Biochemist: The target is a TetR family transcriptional regulator from Actinomycetes: MRREELLDAAEDLLCDQGSQALTLAAVAERAGCSKGGLLYHFSSKEALIKGMVERLIEDFDQLIAAQGHDTYTKNYLAATFAAVQSGRLRRWAVVTGASGNLYLLAPLRVAMARWHREGLGSEPDPAAAQIVRLACEGLWDVATHDPDLYDDDHYAELKRRLLDLLPA

The starting nanobody is: QVQLVETGGGLVQPGGSLKLSCAASGSLSSFGLVGWYRQAPGKQRELVATMLRRWPIFSEDSVKGRFTISRDNAKNTVYLQMNSLKPEDTAVYYCNAFNVGRYSENYWGQGTQVTVSS

Structure prediction before any mutation:
Amino acid sequence: MRREELLDAAEDLLCDQGSQALTLAAVAERAGCSKGGLLYHFSSKEALIKGMVERLIEDFDQLIAAQGHDTYTKNYLAATFAAVQSGRLRRWAVVTGASGNLYLLAPLRVAMARWHREGLGSEPDPAAAQIVRLACEGLWDVATHDPDLYDDDHYAELKRRLLDLLPA
Amino acid sequence: QVQLVETGGGLVQPGGSLKLSCAASGSLSSFGLVGWYRQAPGKQRELVATMLRRWPIFSEDSVKGRFTISRDNAKNTVYLQMNSLKPEDTAVYYCNAFNVGRYSENYWGQGTQVTVSS
Repeated sequence: MRREELLDAAEDLLCDQGSQALTLAAVAERAGCSKGGLLYHFSSKEALIKGMVERLIEDFDQLIAAQGHDTYTKNYLAATFAAVQSGRLRRWAVVTGASGNLYLLAPLRVAMARWHREGLGSEPDPAAAQIVRLACEGLWDVATHDPDLYDDDHYAELKRRLLDLLPA
Repeated sequence: QVQLVETGGGLVQPGGSLKLSCAASGSLSSFGLVGWYRQAPGKQRELVATMLRRWPIFSEDSVKGRFTISRDNAKNTVYLQMNSLKPEDTAVYYCNAFNVGRYSENYWGQGTQVTVSS
């Protein structure tokens, strides 16, 4: 059983049934593998949660790097809204909410600090870039607490307005 | 260490369909982001559609509702189903696999020509 398939099963279990459903046995059953097969990749529930957190960090970094705009902040903005509109941001928020342990979120805290500071000295308007990044970070909080607060038209307008704050 | 090979391009009339395939010689499991780009003569290469893991995550506005990206994990292959083709879809289509890890990896196929013409 591939590590990726186990992480997929864990994420689906969390999103479908909540954090109380996340057990090694339940993940193995959902992935269609033995407990031994799961334990080869993940020795504990904590290791599994850490793996999901590390994957979301990697995935968001890849999404940012793939956007192709001329500044990091424009790429960050575009990646955030791609994640929102595809439902990925909500699912990532569920993963982070399931940790229950601040140490399991330490890699995310480090990544968030990096996302906030990356390339800021090279931005044409660093203050505007900070404002846009903070607004995007606010969407993670919204996805955690009220994922249905905005519809697609609202998100499209927010993205457009945030982009207007950045130099052309 | 990963080679991407596109197939399925060709000449098709407006309104027709094509299904592009991108077969990888190595594992794509370490690449969260895979996608299709296209480049028409004299134009910049543009993003058409991307998939983050098993999730379609982006489609260019001009192709929404007409093109569908998908992935077959058992075959290590990415697809682009192209329906209702228009002359402006004429381009070389490229498969891409992207990974930003400790060492960034960005692999491109050689491309497949799609020509939409009566």

Structural biologist: Every structure and every shift in binding here is a prediction, not a measurement.

Biochemist: Numbering sequentially along the nanobody, what does phenylalanine 98 to leucine do in CDR3?

Structural biologist: Predicted binding is essentially unchanged, so the starting design remains the incumbent. The ring lies against the target's helical residues Gln62, Ala65 and Ala66. Leucine still covers both alanines, which may be the contact that matters.

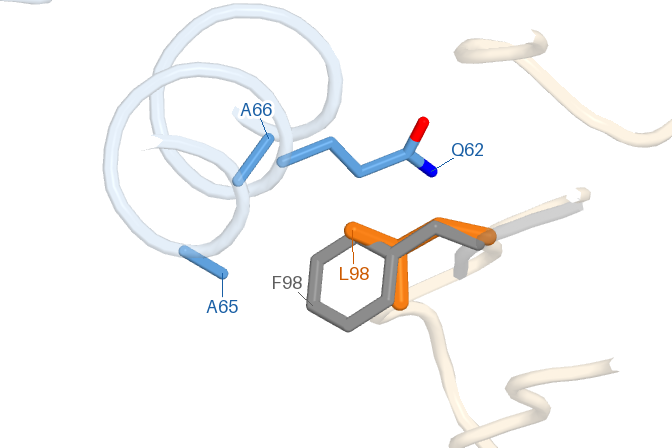
Phenylalanine 98 (gray) to leucine (orange), with target Gln62, Ala65 and Ala66 (blue). Only one of the repeated predictions is pictured each time, with dashes for its possible hydrogen bonds; a bond that most other predictions lack is treated as absent in the text.

Biochemist: And arginine 54 to lysine, in CDR2?

Structural biologist: Predicted binding is greatly reduced. Arginine rests against target Asp8 and forms a salt bridge with Asp12, despite the target's Arg91 nearby. With lysine, the nanobody cannot be placed reliably. Both are positive, so arginine's reach and broad, hydrogen-bonding guanidinium group probably matter beyond charge.

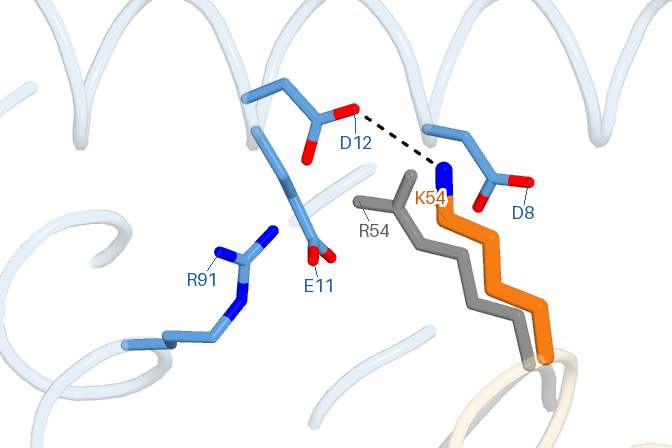
Arginine 54 to lysine, with target Asp8, Glu11, Asp12 and Arg91.

Biochemist: What about leucine 52 to isoleucine, in the same loop?

Structural biologist: It comes out about level in the prediction, and leucine stays. Both touch target Asp59, but isoleucine trades Trp92 for Leu63 and Arg88. Elsewhere, binder Tyr37 gains a hydrogen bond to the target's Ala66 backbone, while binder Leu33 and Ile57 lose target Leu63 and Ser86, respectively. Gains and losses may cancel.

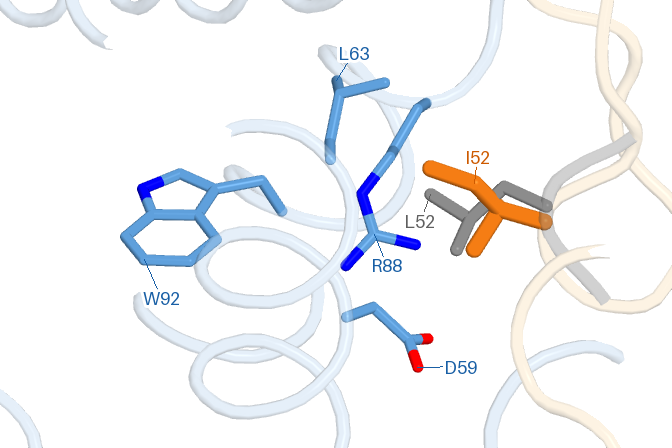
Leucine 52 to isoleucine, with target Asp59, Leu63, Arg88 and Trp92.

Biochemist: Next door, how does arginine 53 to asparagine fare?

Structural biologist: That design is a far poorer predicted binder. Arginine makes salt bridges with target Glu4, Glu58 and Asp59 while lying against the target's like-charged Arg55. Asparagine yields no trustworthy complex, presumably because a short, neutral side chain cannot span that acidic cluster.

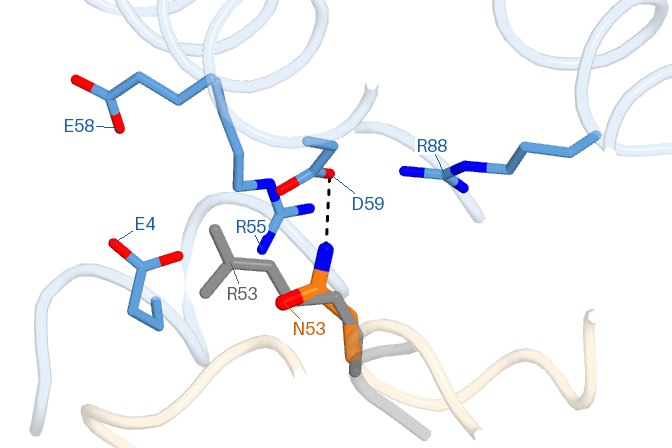
Arginine 53 to asparagine, with target Glu4, Arg55, Glu58 and Asp59.

Biochemist: And serine 104 to threonine, in CDR3?

Structural biologist: Predicted binding is improved, making this the incumbent. Threonine adds a methyl group, but neither residue touches the target consistently, so contacts don't explain the gain.

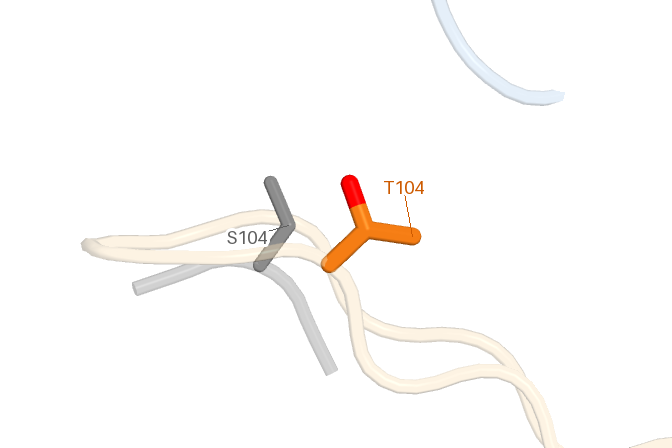
Serine 104 to threonine, with no target residue close enough to draw.

Biochemist: What happens with glycine 32 to proline in CDR1, tryptophan 55 to tyrosine in CDR2 and valine 100 to isoleucine in CDR3?

Structural biologist: The design comes out far ahead in the prediction, and all three join the incumbent. Proline settles against target Gln62, which glycine only grazes, and may stiffen the loop. Tryptophan lies against target Arg88 and Arg91; tyrosine keeps the first contact and hydrogen-bonds to the second residue.

Where valine just brushes target Gln62 and Ala65, the longer isoleucine fits against both and Asp61, and its backbone hydrogen-bonds to Gln62. Binder Arg54 also gains a hydrogen bond to the target's Asp8 backbone. Fuller coverage of the helix plausibly helps, but no single mutation can take the credit.

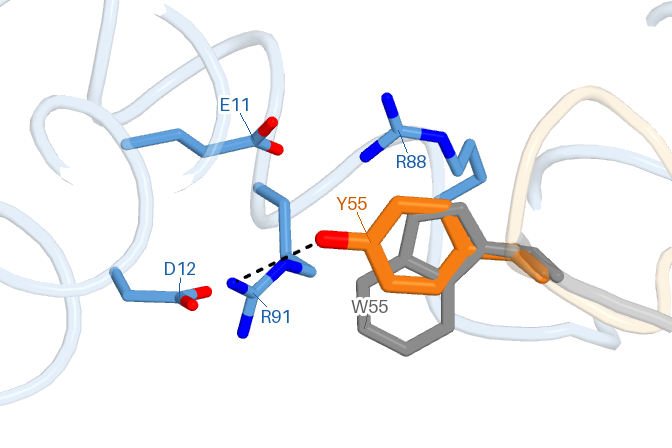
Tryptophan 55 to tyrosine, with target Glu11, Asp12, Arg88 and Arg91.

Biochemist: Suppose CDR2 takes leucine 52 to arginine, arginine 53 to isoleucine and arginine 54 to lysine.

Structural biologist: Predicted binding is sharply reduced, with no dependable placement. The design replaces the leucine touching target Asp59 and Trp92, along with both salt-bridging arginines; in the incumbent, Arg54 now pairs with target Asp8 as well as Asp12. An arginine at 52 apparently cannot compensate.

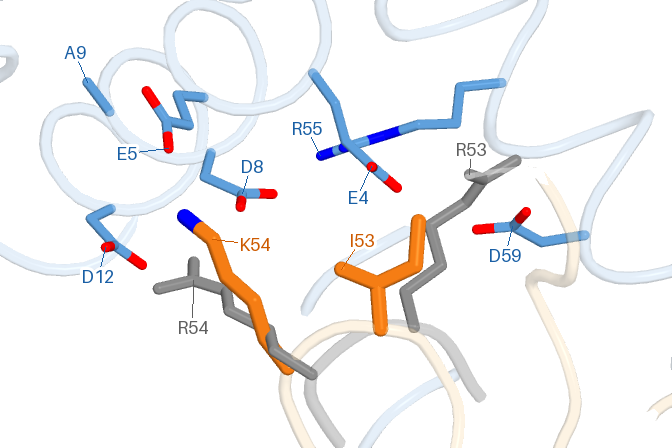
Arginine 54 to lysine and arginine 53 to isoleucine, overlaid on the incumbent's pose, with target Glu4, Asp8, Asp12 and Asp59.

Biochemist: How about arginine 53 to aspartate, arginine 54 to asparagine and proline 56 to tyrosine?

Structural biologist: This falls far behind in the prediction, and no convincing complex emerges. Proline only skims target Ser86, whereas the arginines engage acidic patches. Charge mismatch is a likely cause, though the mutations' effects cannot be separated.

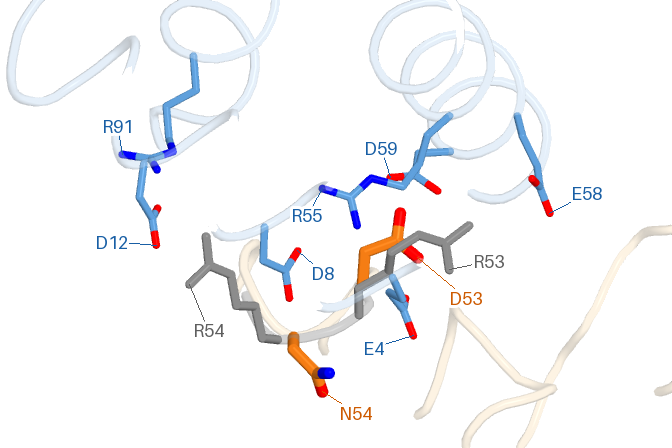
Arginine 53 to aspartate and arginine 54 to asparagine, overlaid on the incumbent's pose, with target Glu4, Asp8, Asp12, Glu58 and Asp59.

Biochemist: In CDR1, what does leucine 33 to isoleucine do?

Structural biologist: It gives a better predicted binder, which becomes the incumbent. Isoleucine keeps leucine's contacts with target Gln62 and Leu63 and adds Ala66. Branching nearer the backbone seems to suit this largely nonpolar patch.

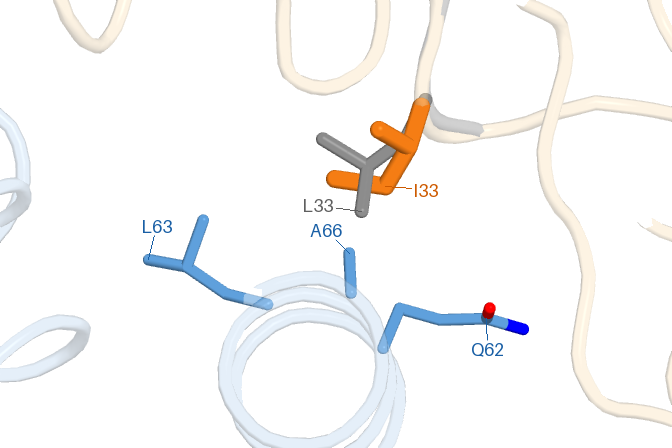
Leucine 33 to isoleucine, with target Gln62, Leu63 and Ala66.

Biochemist: And tyrosine 55 to asparagine?

Structural biologist: Predicted binding is reduced, so tyrosine stays. In the incumbent its ring lies against target Arg88, although the Arg91 hydrogen bond no longer appears. Asparagine hardly reaches either, and binder Leu52 shifts from target Trp92 to Arg88. An aromatic face probably offers the arginine more surface than a small amide does.

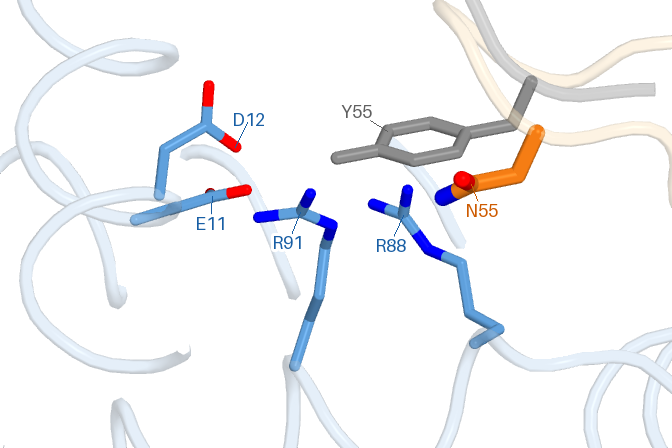
Tyrosine 55 to asparagine, with target Glu11, Asp12, Arg88 and Arg91.

Biochemist: What comes of combining isoleucine 33 to phenylalanine, leucine 52 to asparagine and arginine 53 to tyrosine?

Structural biologist: A much poorer predicted binder, whose position on the target is uncertain. Phenylalanine may crowd the patch around target Leu63, asparagine may suit target Trp92 less than leucine does, and tyrosine cannot replace arginine's salt bridges. Any of these could contribute.

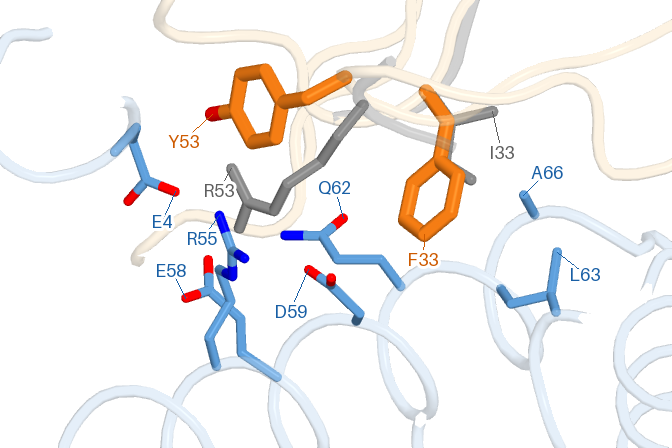
Arginine 53 to tyrosine and isoleucine 33 to phenylalanine, overlaid on the incumbent's pose, with target Glu4, Glu58, Asp59, Leu63 and Ala66.

Biochemist: And proline 32 to serine, arginine 53 to aspartate and phenylalanine 98 to valine?

Structural biologist: Predicted binding is greatly reduced, and the nanobody sits differently. Its Asp53 pairs with target Arg88 instead of facing the acidic cluster. Serine just brushes that arginine, giving up proline's contact with target Gln62, while valine grazes Gln62 instead of covering Ala65 and Ala66. The charge reversal may drive the move, but it isn't isolated here.

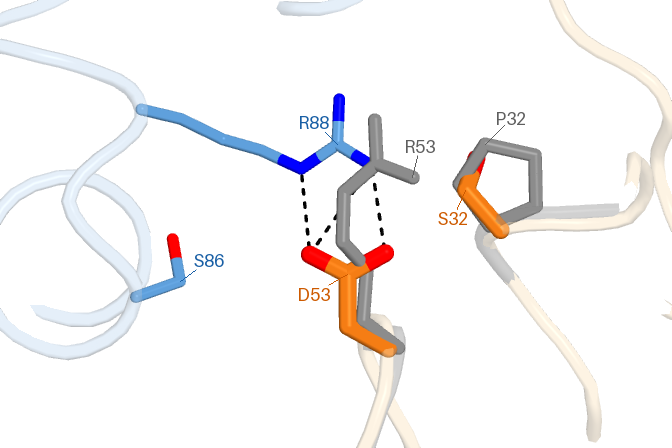
Arginine 53 to aspartate and proline 32 to serine, with the incumbent overlaid on this design's pose, near target Ser86 and Arg88.

Biochemist: What about leucine 52 to proline, phenylalanine 98 to leucine and isoleucine 100 to aspartate?

Structural biologist: The design comes out far behind in the prediction, with no reliable binding geometry. Leucine at 98 is tolerated alone in the starting design, which casts suspicion on the others. Proline could distort CDR2 beside target Trp92, and aspartate brings negative charge where isoleucine meets target Asp61.

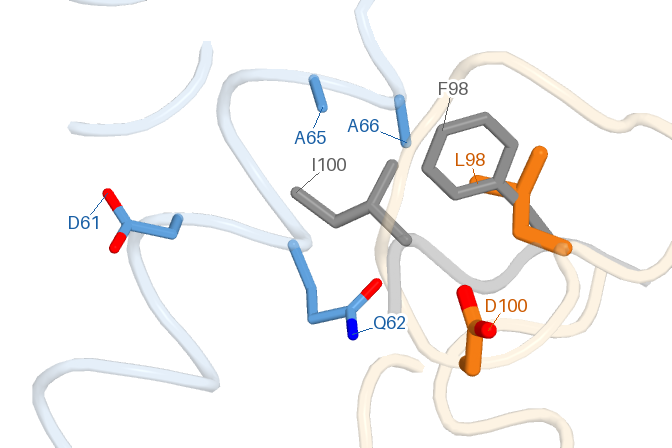
Isoleucine 100 to aspartate and phenylalanine 98 to leucine, overlaid on the incumbent's pose, with target Asp61, Gln62, Ala65 and Ala66.

Biochemist: How does isoleucine 57 to tryptophan fare in CDR2?

Structural biologist: It is a far poorer predicted binder. Isoleucine nestles among target Leu63, Ala82, Ser86 and Arg88; tryptophan keeps these and adds Ala83. Binder Leu52 gains target Leu63, while binder Ile33 loses target Ala66. These contacts don't explain so large a drop, though the bulky ring may strain the fit.

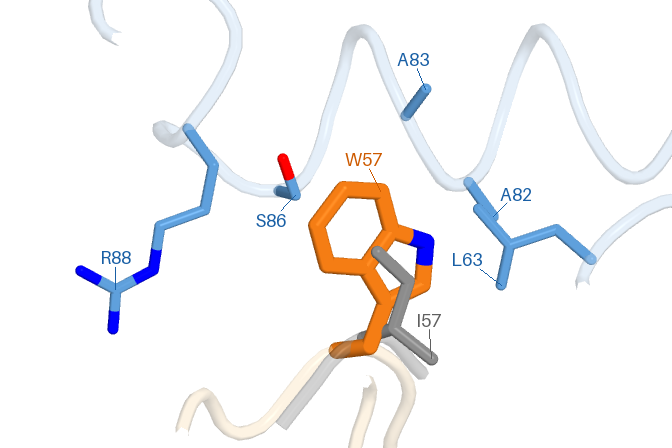
Isoleucine 57 to tryptophan, with target Leu63, Ala82, Ala83, Ser86 and Arg88.

Biochemist: And isoleucine 33 to valine?

Structural biologist: Predicted binding is about the same, and isoleucine stays. Valine keeps target Gln62 and Ala66 but loses Leu63, while binder Ile57 picks up target Ala83. Valine shares isoleucine's early branch and Ala66 contact, which may be what sets both apart from leucine.

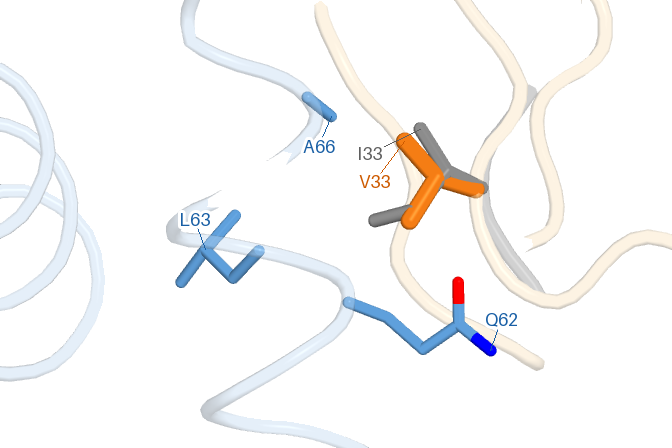
Isoleucine 33 to valine, with target Gln62, Leu63 and Ala66.

Biochemist: Which design leads overall?

Structural biologist: The incumbent carrying Pro32, Ile33, Tyr55, Ile100 and Thr104 is a far better predicted binder than the start, with a confidently modelled interface: QVQLVETGGGLVQPGGSLKLSCAASGSLSSFPIVGWYRQAPGKQRELVATMLRRYPIFSEDSVKGRFTISRDNAKNTVYLQMNSLKPEDTAVYYCNAFNIGRYTENYWGQGTQVTVSS

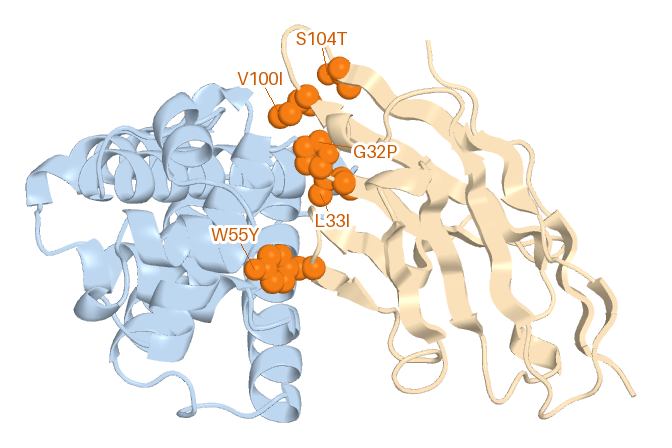
The final complex, with the target pale blue, the nanobody pale orange and side chains that differ from the start as orange spheres.

Biochemist: So what does this target want from a binder?

Structural biologist: The predictions favor arginines at binder positions 53 and 54, the first facing target Glu4, Glu58 and Asp59, the second Asp8 and Asp12. Around them, they favor an aromatic ring at 55 against target Arg88 and medium-sized aliphatic side chains at 52 and 57.

Along the target helix from Asp61 to Ala66, they favor nonpolar cover from the binder: isoleucine or valine at 33, phenylalanine or leucine at 98, and Pro32 and Ile100, whose benefit is seen only together with Tyr55. Binder Asn99 and the Ile100 backbone supply hydrogen bonds to target Gln62, and threonine is preferred at 104 for unclear reasons.

They argue against replacing either arginine, even with lysine at 54, against a small polar residue at 55 or tryptophan at 57, and, less directly, against placing negative charge opposite the target's acidic residues.